The target was a bacterial universal stress protein.

Target sequence: MFKHILVPVDGSPTSMLAVNKAIGLAKAFGSAVTALYVLDPYPFTGVGADFAYGQAQYLSAATAEANAALEAVRQAMHEAQIEAQVLIGEGHAVHEGVVQAIEKTGADLVVMGSHGRRGLEKLMLGSVAQRVLSAVHIPVLVVRQ

Starting minibinder sequence: RQPYALPFKPEEEEEEDEDGVRPYLAFVVSSEDGELSPEELAYYVNIARSFAKILGINPDEVVLFEIPQ

Predicted starting complex, target first:
């Protein structure tokens, strides 16, 4: 039995498929769901005022994109009437944010898509999925399209 | 190879279409020793079958992977 399902999302249709499968599982198991969008808060390694301005502008846009992606997910989970939340995580790579979110939420299952934005290679795990599988120690359900 | 392990067949997309049913879900579990006990295997197989029933997919389209940690 799974008490808390973590679903990494990136705003793609494939990530919404993973959300819908997680909703189905949550209804059957009585699980809580956290949908996670991972953004990189510090993609630049420079210093100085010019880098600070660029980072602020970047972070504002990245946060807006995260909120937009999570709003569609929040609505789907709300309509399904499950115990759910959305979370913006931080990491230079998605798998880092996933590990931190597992520790934060106590998730005992990850549900994720096999591909983010590439779309067409149905038979291969995406690089994100492979990195998550190598980094986490809880069960992972990978949804393919 | 264990009956619960499936090979991934990278990039041969057309071949898979001809063979019909493809794995729809990959349920992946990790083990420190790289080998599940018979009881652990039965437990995870039952979970994988439950995923298929809940999600309305053919149980033959759910595969169980073990990844050694």
């Amino acid at each position: 039995m799974f008490k808390h399902i973590l679903v990494p999302v990136d705003g793609s249709p494939t990530s919404m498929l993973a959300v819908n499968k997680a909703i189905g599982l949550a209804k059957a198991f009585g699980s809580a769901v956290t949908a996670l969008y991972v953004l990189d808060p510090y993609p630049f390694t420079g210093v100085g005022a010019d880098f600070a301005y660029g980072q602020a502008q970047y972070l504002s846009a990245a946060t807006a994109e995260a909120n937009a992606a999570l709003e569609a997910v929040r609505q789907a989970m709300h309509e399904a009437q499950i115990e759910a939340q959305v979370l913006i995580g931080e990491g230079h790579a998605v798998h880092e944010g996933v590990v931190q979110a597992i520790e934060k939420t106590g998730a005992d299952l990850v549900v994720m898509g096999s591909h983010g934005r590439r779309g067409l290679e149905k038979l291969m795990l995406g690089s994100v999925a492979q990195r998550v599988l190598s980094a986490v120690h809880i069960p992972v359900l990978v949804v393919r399209q | 190879r264990q009956p619960y392990a499936l090979p991934f067949k990278p990039e041969e997309e057309e071949e898979e279409d001809e063979d019909g049913v493809r794995p729809y879900l990959a349920f992946v579990v990790s083990s420190e020793d790289g080998e599940l006990s018979p009881e652990e295997l039965a437990y995870y197989v039952n979970i994988a079958r439950s995923f298929a029933k809940i999600l309305g997919i053919n149980p033959d389209e759910v595969v169980l992977f073990e990844i050694p940690q």

Nothing was measured in the laboratory, and all structures and effects on binding are computational predictions.

In the first round, binder Phe51 was changed to Leu, and predicted binding was weaker. From the binder's first helix, the ring had rested against a hydrophobic patch formed by target Phe2, Leu25, Phe29, Leu109 and Leu141. The variant could not be placed reliably, possibly because leucine was too small to span this patch.

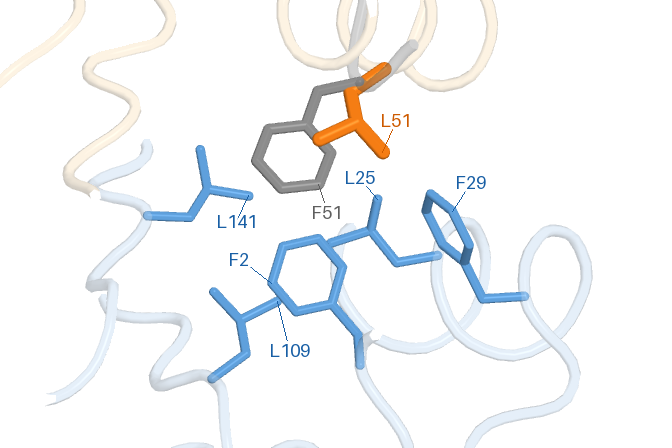
Binder Phe51 to Leu near target Phe2, Leu25, Phe29, Leu109 and Leu141, with the old side chain gray, the new one orange and target residues blue. Dashes in these pictures mark polar contacts in a single prediction; the description keeps to bonds found in a majority of the models.

Changing binder Leu55 to Tyr, in the same helix, also weakened predicted binding. Leucine had lain against Lys21 and Leu25 of a target helix, where a longer, rigid ring may not have fitted. The variant's position was uncertain.

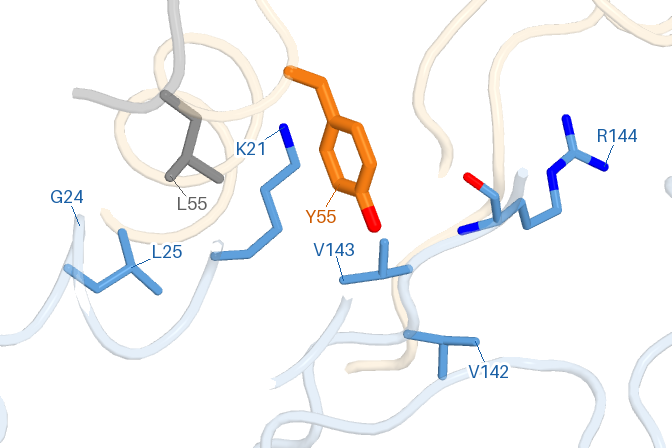
Binder Leu55 to Tyr, overlaid on the earlier pose near target Lys21, Gly24 and Leu25.

With binder Phe51 changed to Trp, predicted binding was again weaker, and no dependable pose emerged. Since both a smaller and a larger hydrophobic residue fared worse, the patch around target Phe29 and Leu109 appeared to select for shape as well as hydrophobicity.

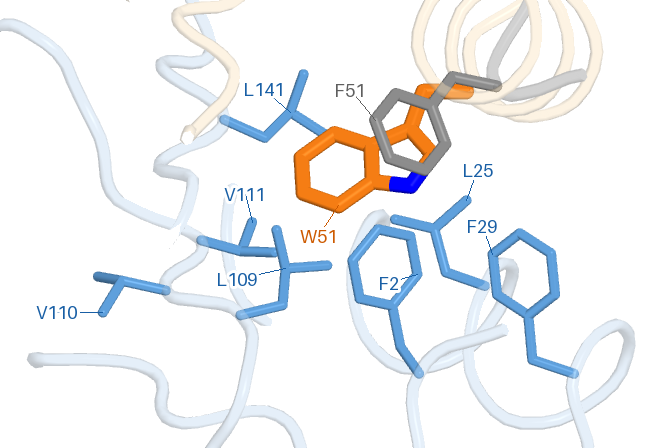
Binder Phe51 to Trp, overlaid on the earlier pose near target Phe2, Leu25, Phe29, Leu109 and Leu141.

Substitution of binder Glu66 to Ile made predicted binding much stronger, and the variant became the parent sequence. Neither residue, in the binder's second strand, touched the target consistently. Elsewhere, binder Leu55 gained contact with target Gly24, while binder Phe27 and Val29 lost contact with target Leu141 and Pro139, respectively. These changes did not explain the gain, although isoleucine favors strands and may have steadied the binder's fold.

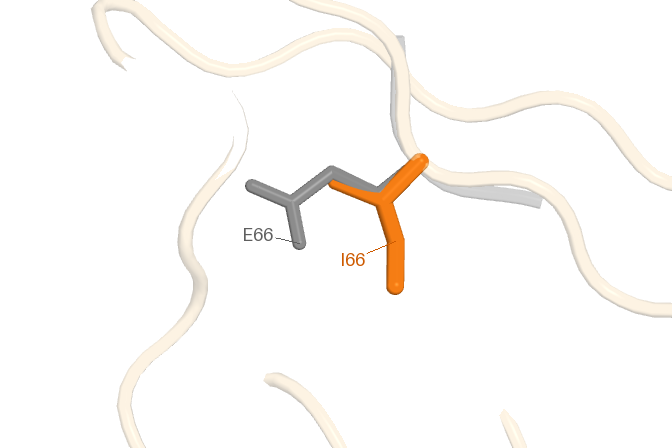
Binder Glu66 to Ile, with no target residue close enough to be drawn.

Binder Pro23 to Ala, in the first strand, left predicted binding about the same. Proline had grazed target Arg144 and Gln145, whereas alanine lay lightly against target Leu141, Val142 and Val143 in a shifted pose. The backbone hydrogen bond to target Arg144 passed from binder Tyr24 to Arg22, and binder Ala26 lost its bond to target Val142. The parent sequence was retained.

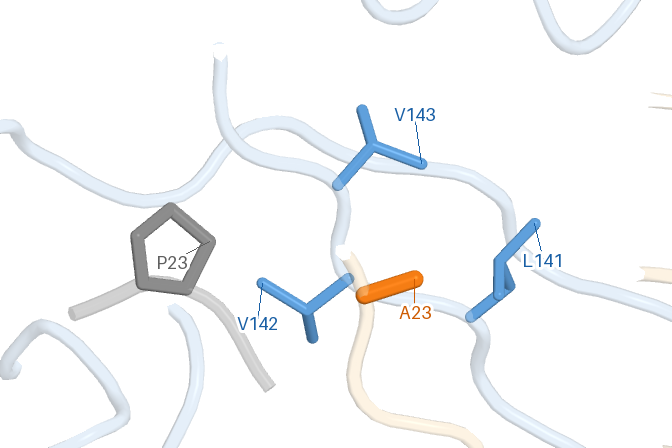
Binder Pro23 to Ala near target Leu141, Val142 and Val143, with the old binder overlaid on the new pose.

Predicted binding became much weaker when binder Ser30 was changed to Glu. This loop serine had only brushed target Val136 and His137, and the variant had no reliable placement. So light a contact did not explain the loss, though a longer, charged side chain may have been hard to accommodate.

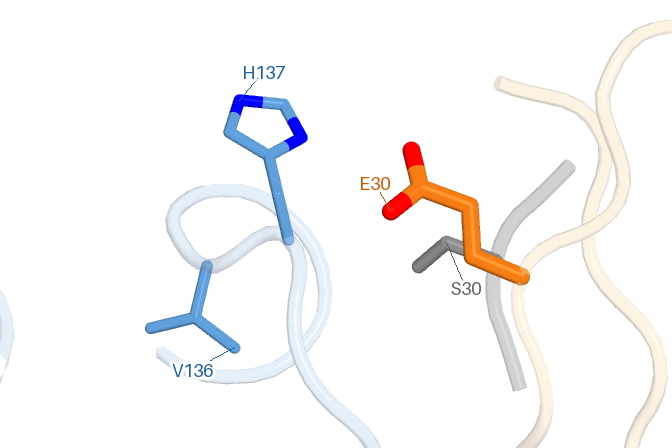
Binder Ser30 to Glu near target Val136 and His137.

The next round combined binder Leu25 to Phe, Ile54 to Glu, Leu55 to Pro and Ile67 to Met, and predicted binding was far weaker. Binder Leu25 had contacted target Leu141 and Val143, binder Ile54 and Leu55 had covered the helix around target Leu25, and binder Ile67 had just reached target Leu133. The pose became uncertain. A charge against a nonpolar surface and a proline within a helix were plausible causes, but neither was isolated.

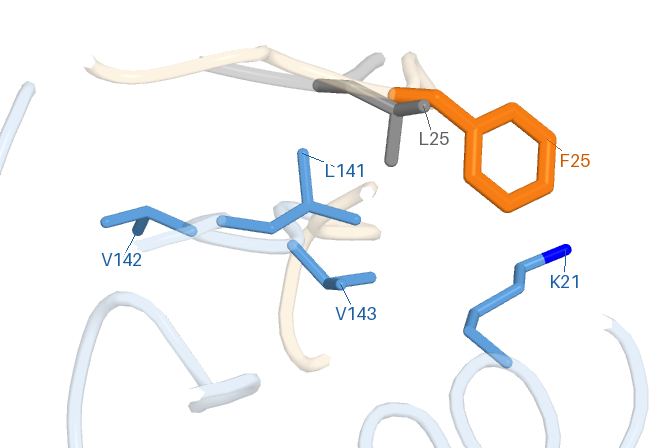
Binder Leu25 to Phe, overlaid on the earlier pose near target Lys21, Leu141, Val142 and Val143.

Binder Ile47 to Arg greatly weakened predicted binding. From the first helix, isoleucine had nestled against target Met1 and Phe2. A charged side chain probably suited these nonpolar neighbors poorly, and the variant could not be positioned with confidence.

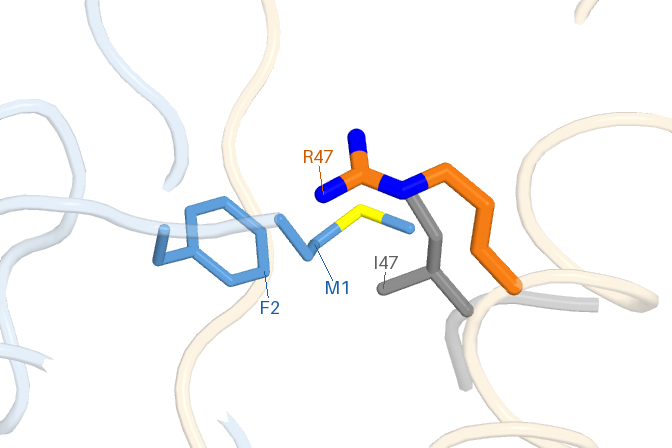
Binder Ile47 to Arg, overlaid on the earlier pose near target Met1 and Phe2.

Shortening binder Leu25 to Ala made little difference to predicted binding, and the parent sequence was kept. Firm contact with target Leu141 and Val143 gave way to a light touch along that strand, and binder Leu55 lost contact with target Gly24. The leucine side chain therefore seemed dispensable in this pose.

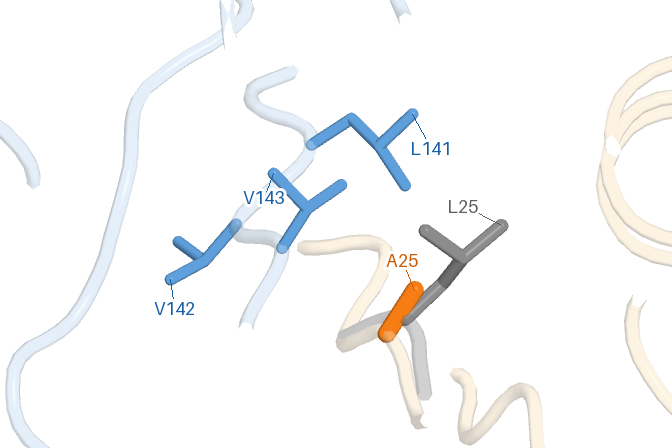
Binder Leu25 to Ala near target Leu141, Val142 and Val143.

Binder Pro23 to Leu strengthened predicted binding and was carried forward. Where proline had skimmed target Arg144 and Gln145, leucine settled against target Leu141 and Val143, and binder Leu25 gave up its contact with the latter. The strand pairing slid along, so that backbone hydrogen bonds to target Arg144 and Val142 came from binder Arg22 and Tyr24 instead of Tyr24 and Ala26. Binder Arg22 also lay near the like charge of target Arg144. Because alanine had shifted the pose without benefit, the larger hydrophobic side chain probably accounted for the gain.

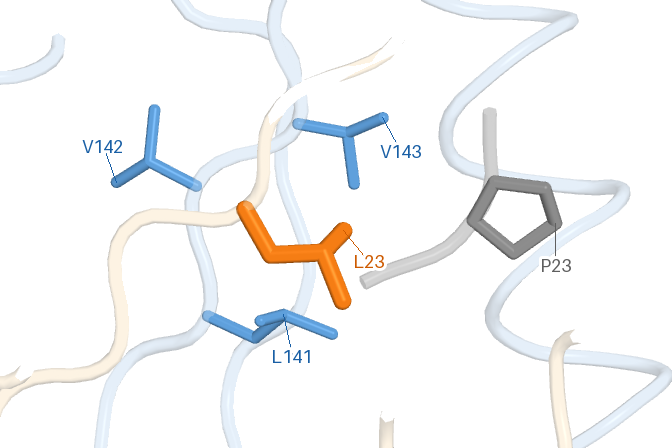
Binder Pro23 to Leu near target Leu141, Val142 and Val143, with the old binder overlaid on the new pose.

Predicted binding was essentially unchanged by binder Tyr24 to Phe, which was not adopted. Both rings contacted target Met124, Leu125 and Arg144, and the backbone bond to target Val142 persisted. Phenylalanine added side-chain contact with that valine, and binder Arg22 was no longer close to the charge of target Arg144. The hydroxyl apparently contributed little.

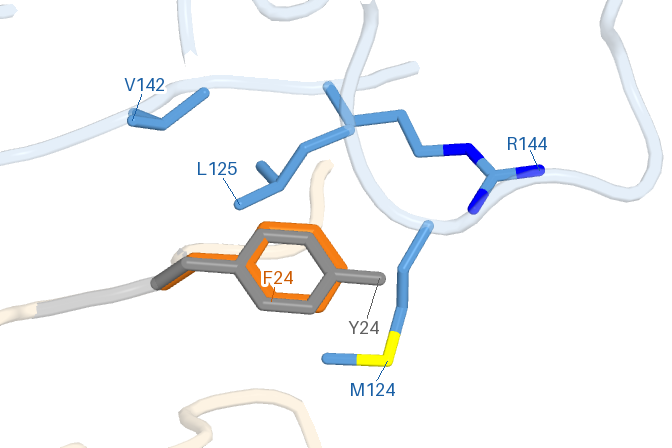
Binder Tyr24 to Phe near target Met124, Leu125, Val142 and Arg144.

Together, binder Arg22 to Gln, Tyr24 to Met, Ala26 to Val and Ile54 to Leu gave much weaker predicted binding. The first three positions had formed backbone hydrogen bonds with target Arg144, Val142 and Val140, respectively, while binder Ile54 had met target Leu25, Ala28 and Phe29. No trustworthy pose remained, and the loss could not be assigned to one substitution.

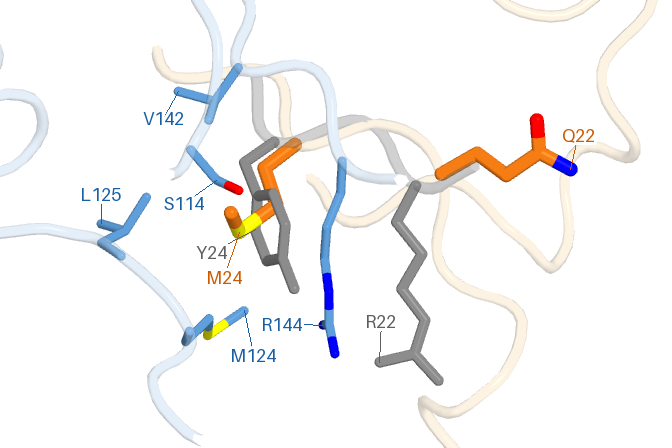
Binder Tyr24 to Met and Arg22 to Gln near target Met124, Leu125, Val142 and Arg144.

A round combining binder Arg22 to Asp, Leu25 to Met, Val28 to Thr and Ile54 to Phe likewise left predicted binding far weaker and the pose unresolved. The strand residues had engaged target Arg144, Leu141 and His137, respectively. A ring at binder position 54 may have crowded target Ala28 and Phe29, but it was not tested alone.

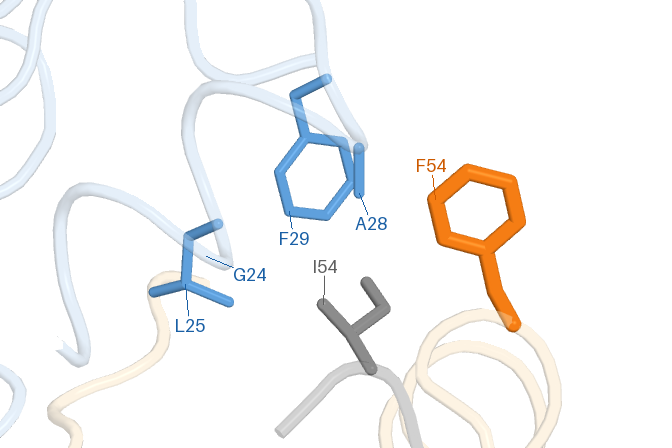
Binder Ile54 to Phe, overlaid on the earlier pose near target Gly24, Leu25, Ala28 and Phe29.

With binder Arg22 to Glu, Tyr24 to Ile, Val28 to Thr and Pro59 to Glu, predicted binding was stronger, and all four entered the parent sequence. Binder Glu22 kept the backbone bond to target Arg144 and replaced a like-charge pairing with a salt bridge. Binder Ile24 held target Leu125, Arg144 and the backbone of Val142 but lost Met124. Binder Thr28 contacted target His137 as valine had, and loop position 59 still made no lasting contact. Binder Asp19 gained a hydrogen bond to target Gln145, and binder Ile67 settled against target Leu133. The salt bridge was a plausible contributor, although no variant isolated it.

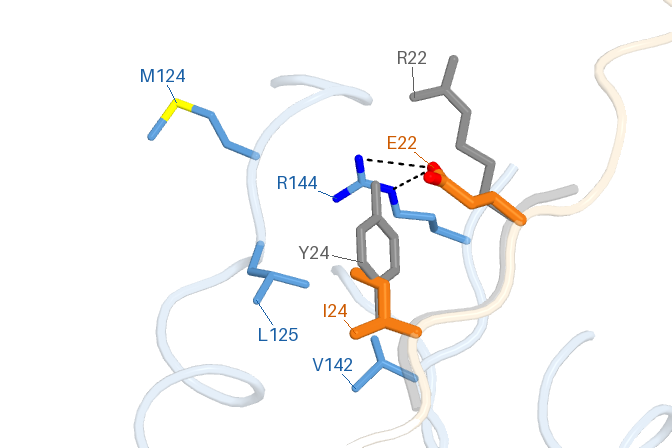
Binder Tyr24 to Ile and Arg22 to Glu near target Met124, Leu125, Val142 and Arg144.

Binder Asn58 to Asp had no clear effect on predicted binding and was not kept. Neither loop residue engaged the target persistently, so the added charge presumably had no partner there.

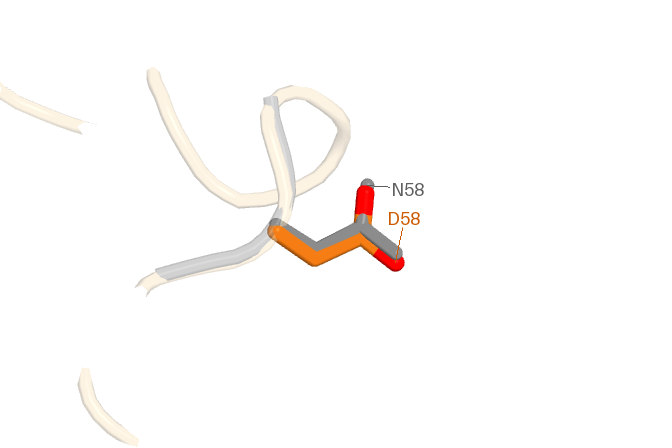
Binder Asn58 to Asp, with no target residue close enough to be drawn.

Combining binder Gly20 to Ala, Glu22 to Lys, Leu23 to Asp and Phe51 to Asp sharply weakened predicted binding, with no credible pose. Binder Gly20 had made only slight contact with target Arg144 and Gln145. The other substitutions reversed the charge facing target Arg144 and put acidic groups where hydrophobic side chains had covered target Leu141 and its neighbors. Any of these could have contributed.

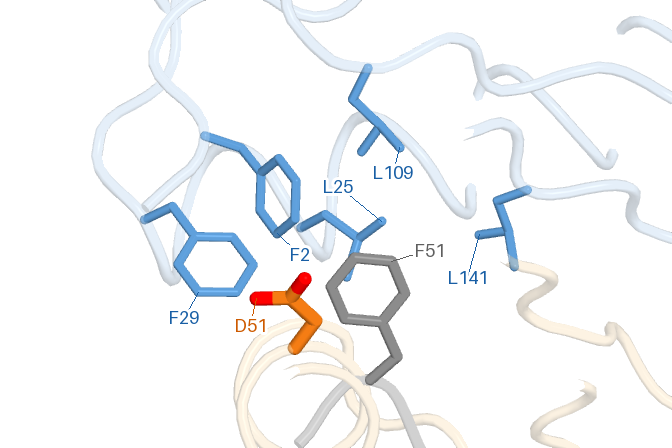
Binder Phe51 to Asp, overlaid on the earlier pose near target Phe2, Leu25, Phe29, Leu109 and Leu141.

After binder Gln69 was changed to Leu, predicted binding stayed about level, and the parent sequence stood. Leucine made fuller contact with target His137 than glutamine had, but packing at the binder's chain end seemed to matter little.

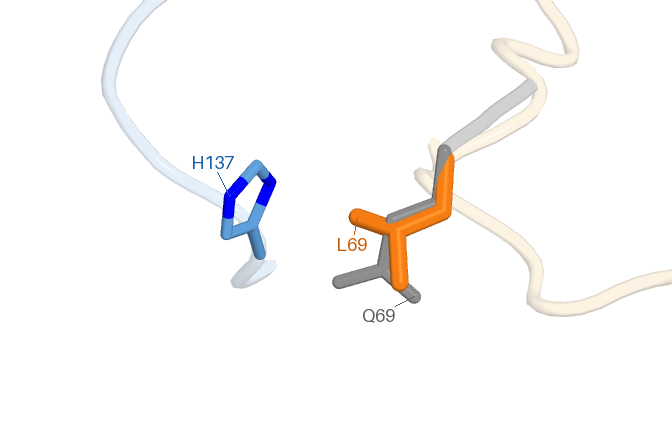
Binder Gln69 to Leu near target His137.

Binder Gly20 to Thr barely altered predicted binding and was not carried forward. This loop position lost its light contact with target Arg144 and Gln145, and the pose moved. Binder Glu18 and Val21 gained hydrogen bonds to target Arg144, and Val21 traded target Lys21 for Met124. These gains may have offset the loss of the binder's Glu22 salt bridge and Asp19 hydrogen bond.

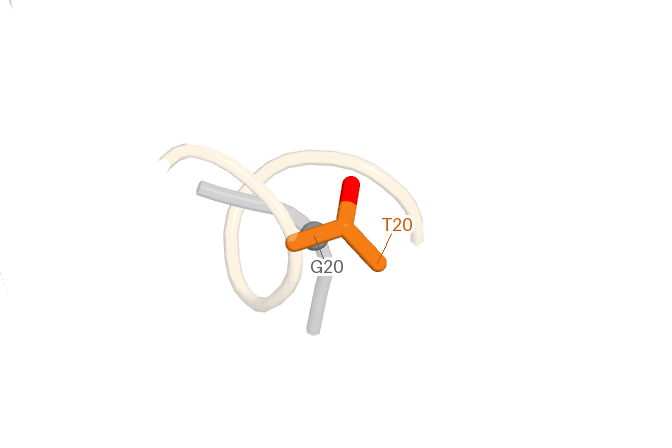
Binder Gly20 to Thr, with the old binder overlaid on the new pose and no target residue close enough to be drawn.

Predicted binding was also similar with binder Phe65 to His, so the parent sequence was retained. From the second strand, phenylalanine had just reached target Leu125, whereas histidine lay against it and hydrogen-bonded to the backbone of target Leu123. Binder Ala26 and Gln69 gained target contacts while binder Ile24, Leu25 and Thr28 lost some, suggesting an even exchange.

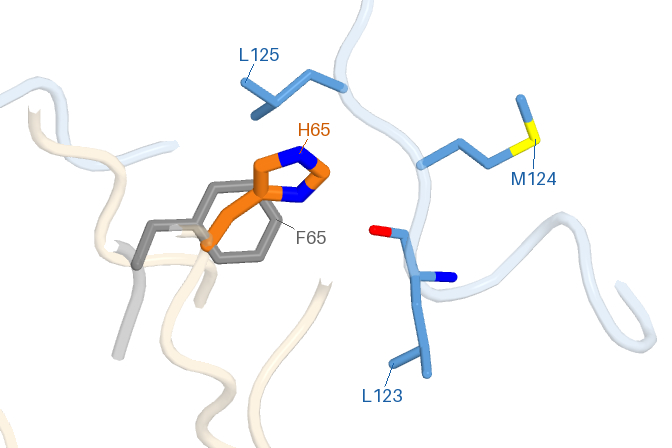
Binder Phe65 to His near target Leu123, Met124 and Leu125.

The best design carried binder Arg22 to Glu, Pro23 to Leu, Tyr24 to Ile, Val28 to Thr, Pro59 to Glu and Glu66 to Ile. Its predicted binding was much stronger than at the start, and its interface was modelled with confidence.

Final sequence: RQPYALPFKPEEEEEEDEDGVELILAFTVSSEDGELSPEELAYYVNIARSFAKILGINEDEVVLFIIPQ

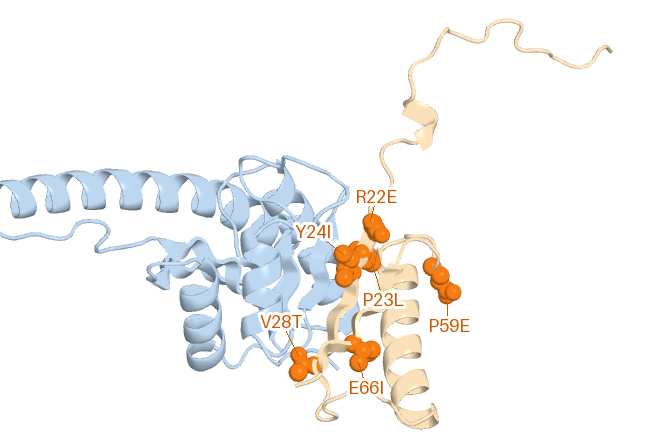
The final complex, with the target pale blue, the binder pale orange and side chains that differ from the start shown as orange spheres.

Overall, the predictions favored a binder strand paired with target Val140 to Arg144 through the backbones of binder positions 22, 24 and 26. Along it, they favored leucine at 23 against target Leu141 and Val143, and a hydrophobic residue at 24 beside target Leu125. Glutamate at 22 complemented target Arg144, although its salt bridge did not appear essential. In the binder's helix, they favored Phe51 on the patch around target Phe29 and Leu109, with aliphatic Ile47, Ile54 and Leu55 covering target Phe2 and the helix around target Leu25. Isoleucine was strongly preferred to glutamate at binder position 66, despite lacking steady target contact. The predictions argued against leucine or tryptophan at binder position 51, tyrosine at 55, arginine at 47 and glutamate at 30, and every combination that altered binder Ile54 fared much worse.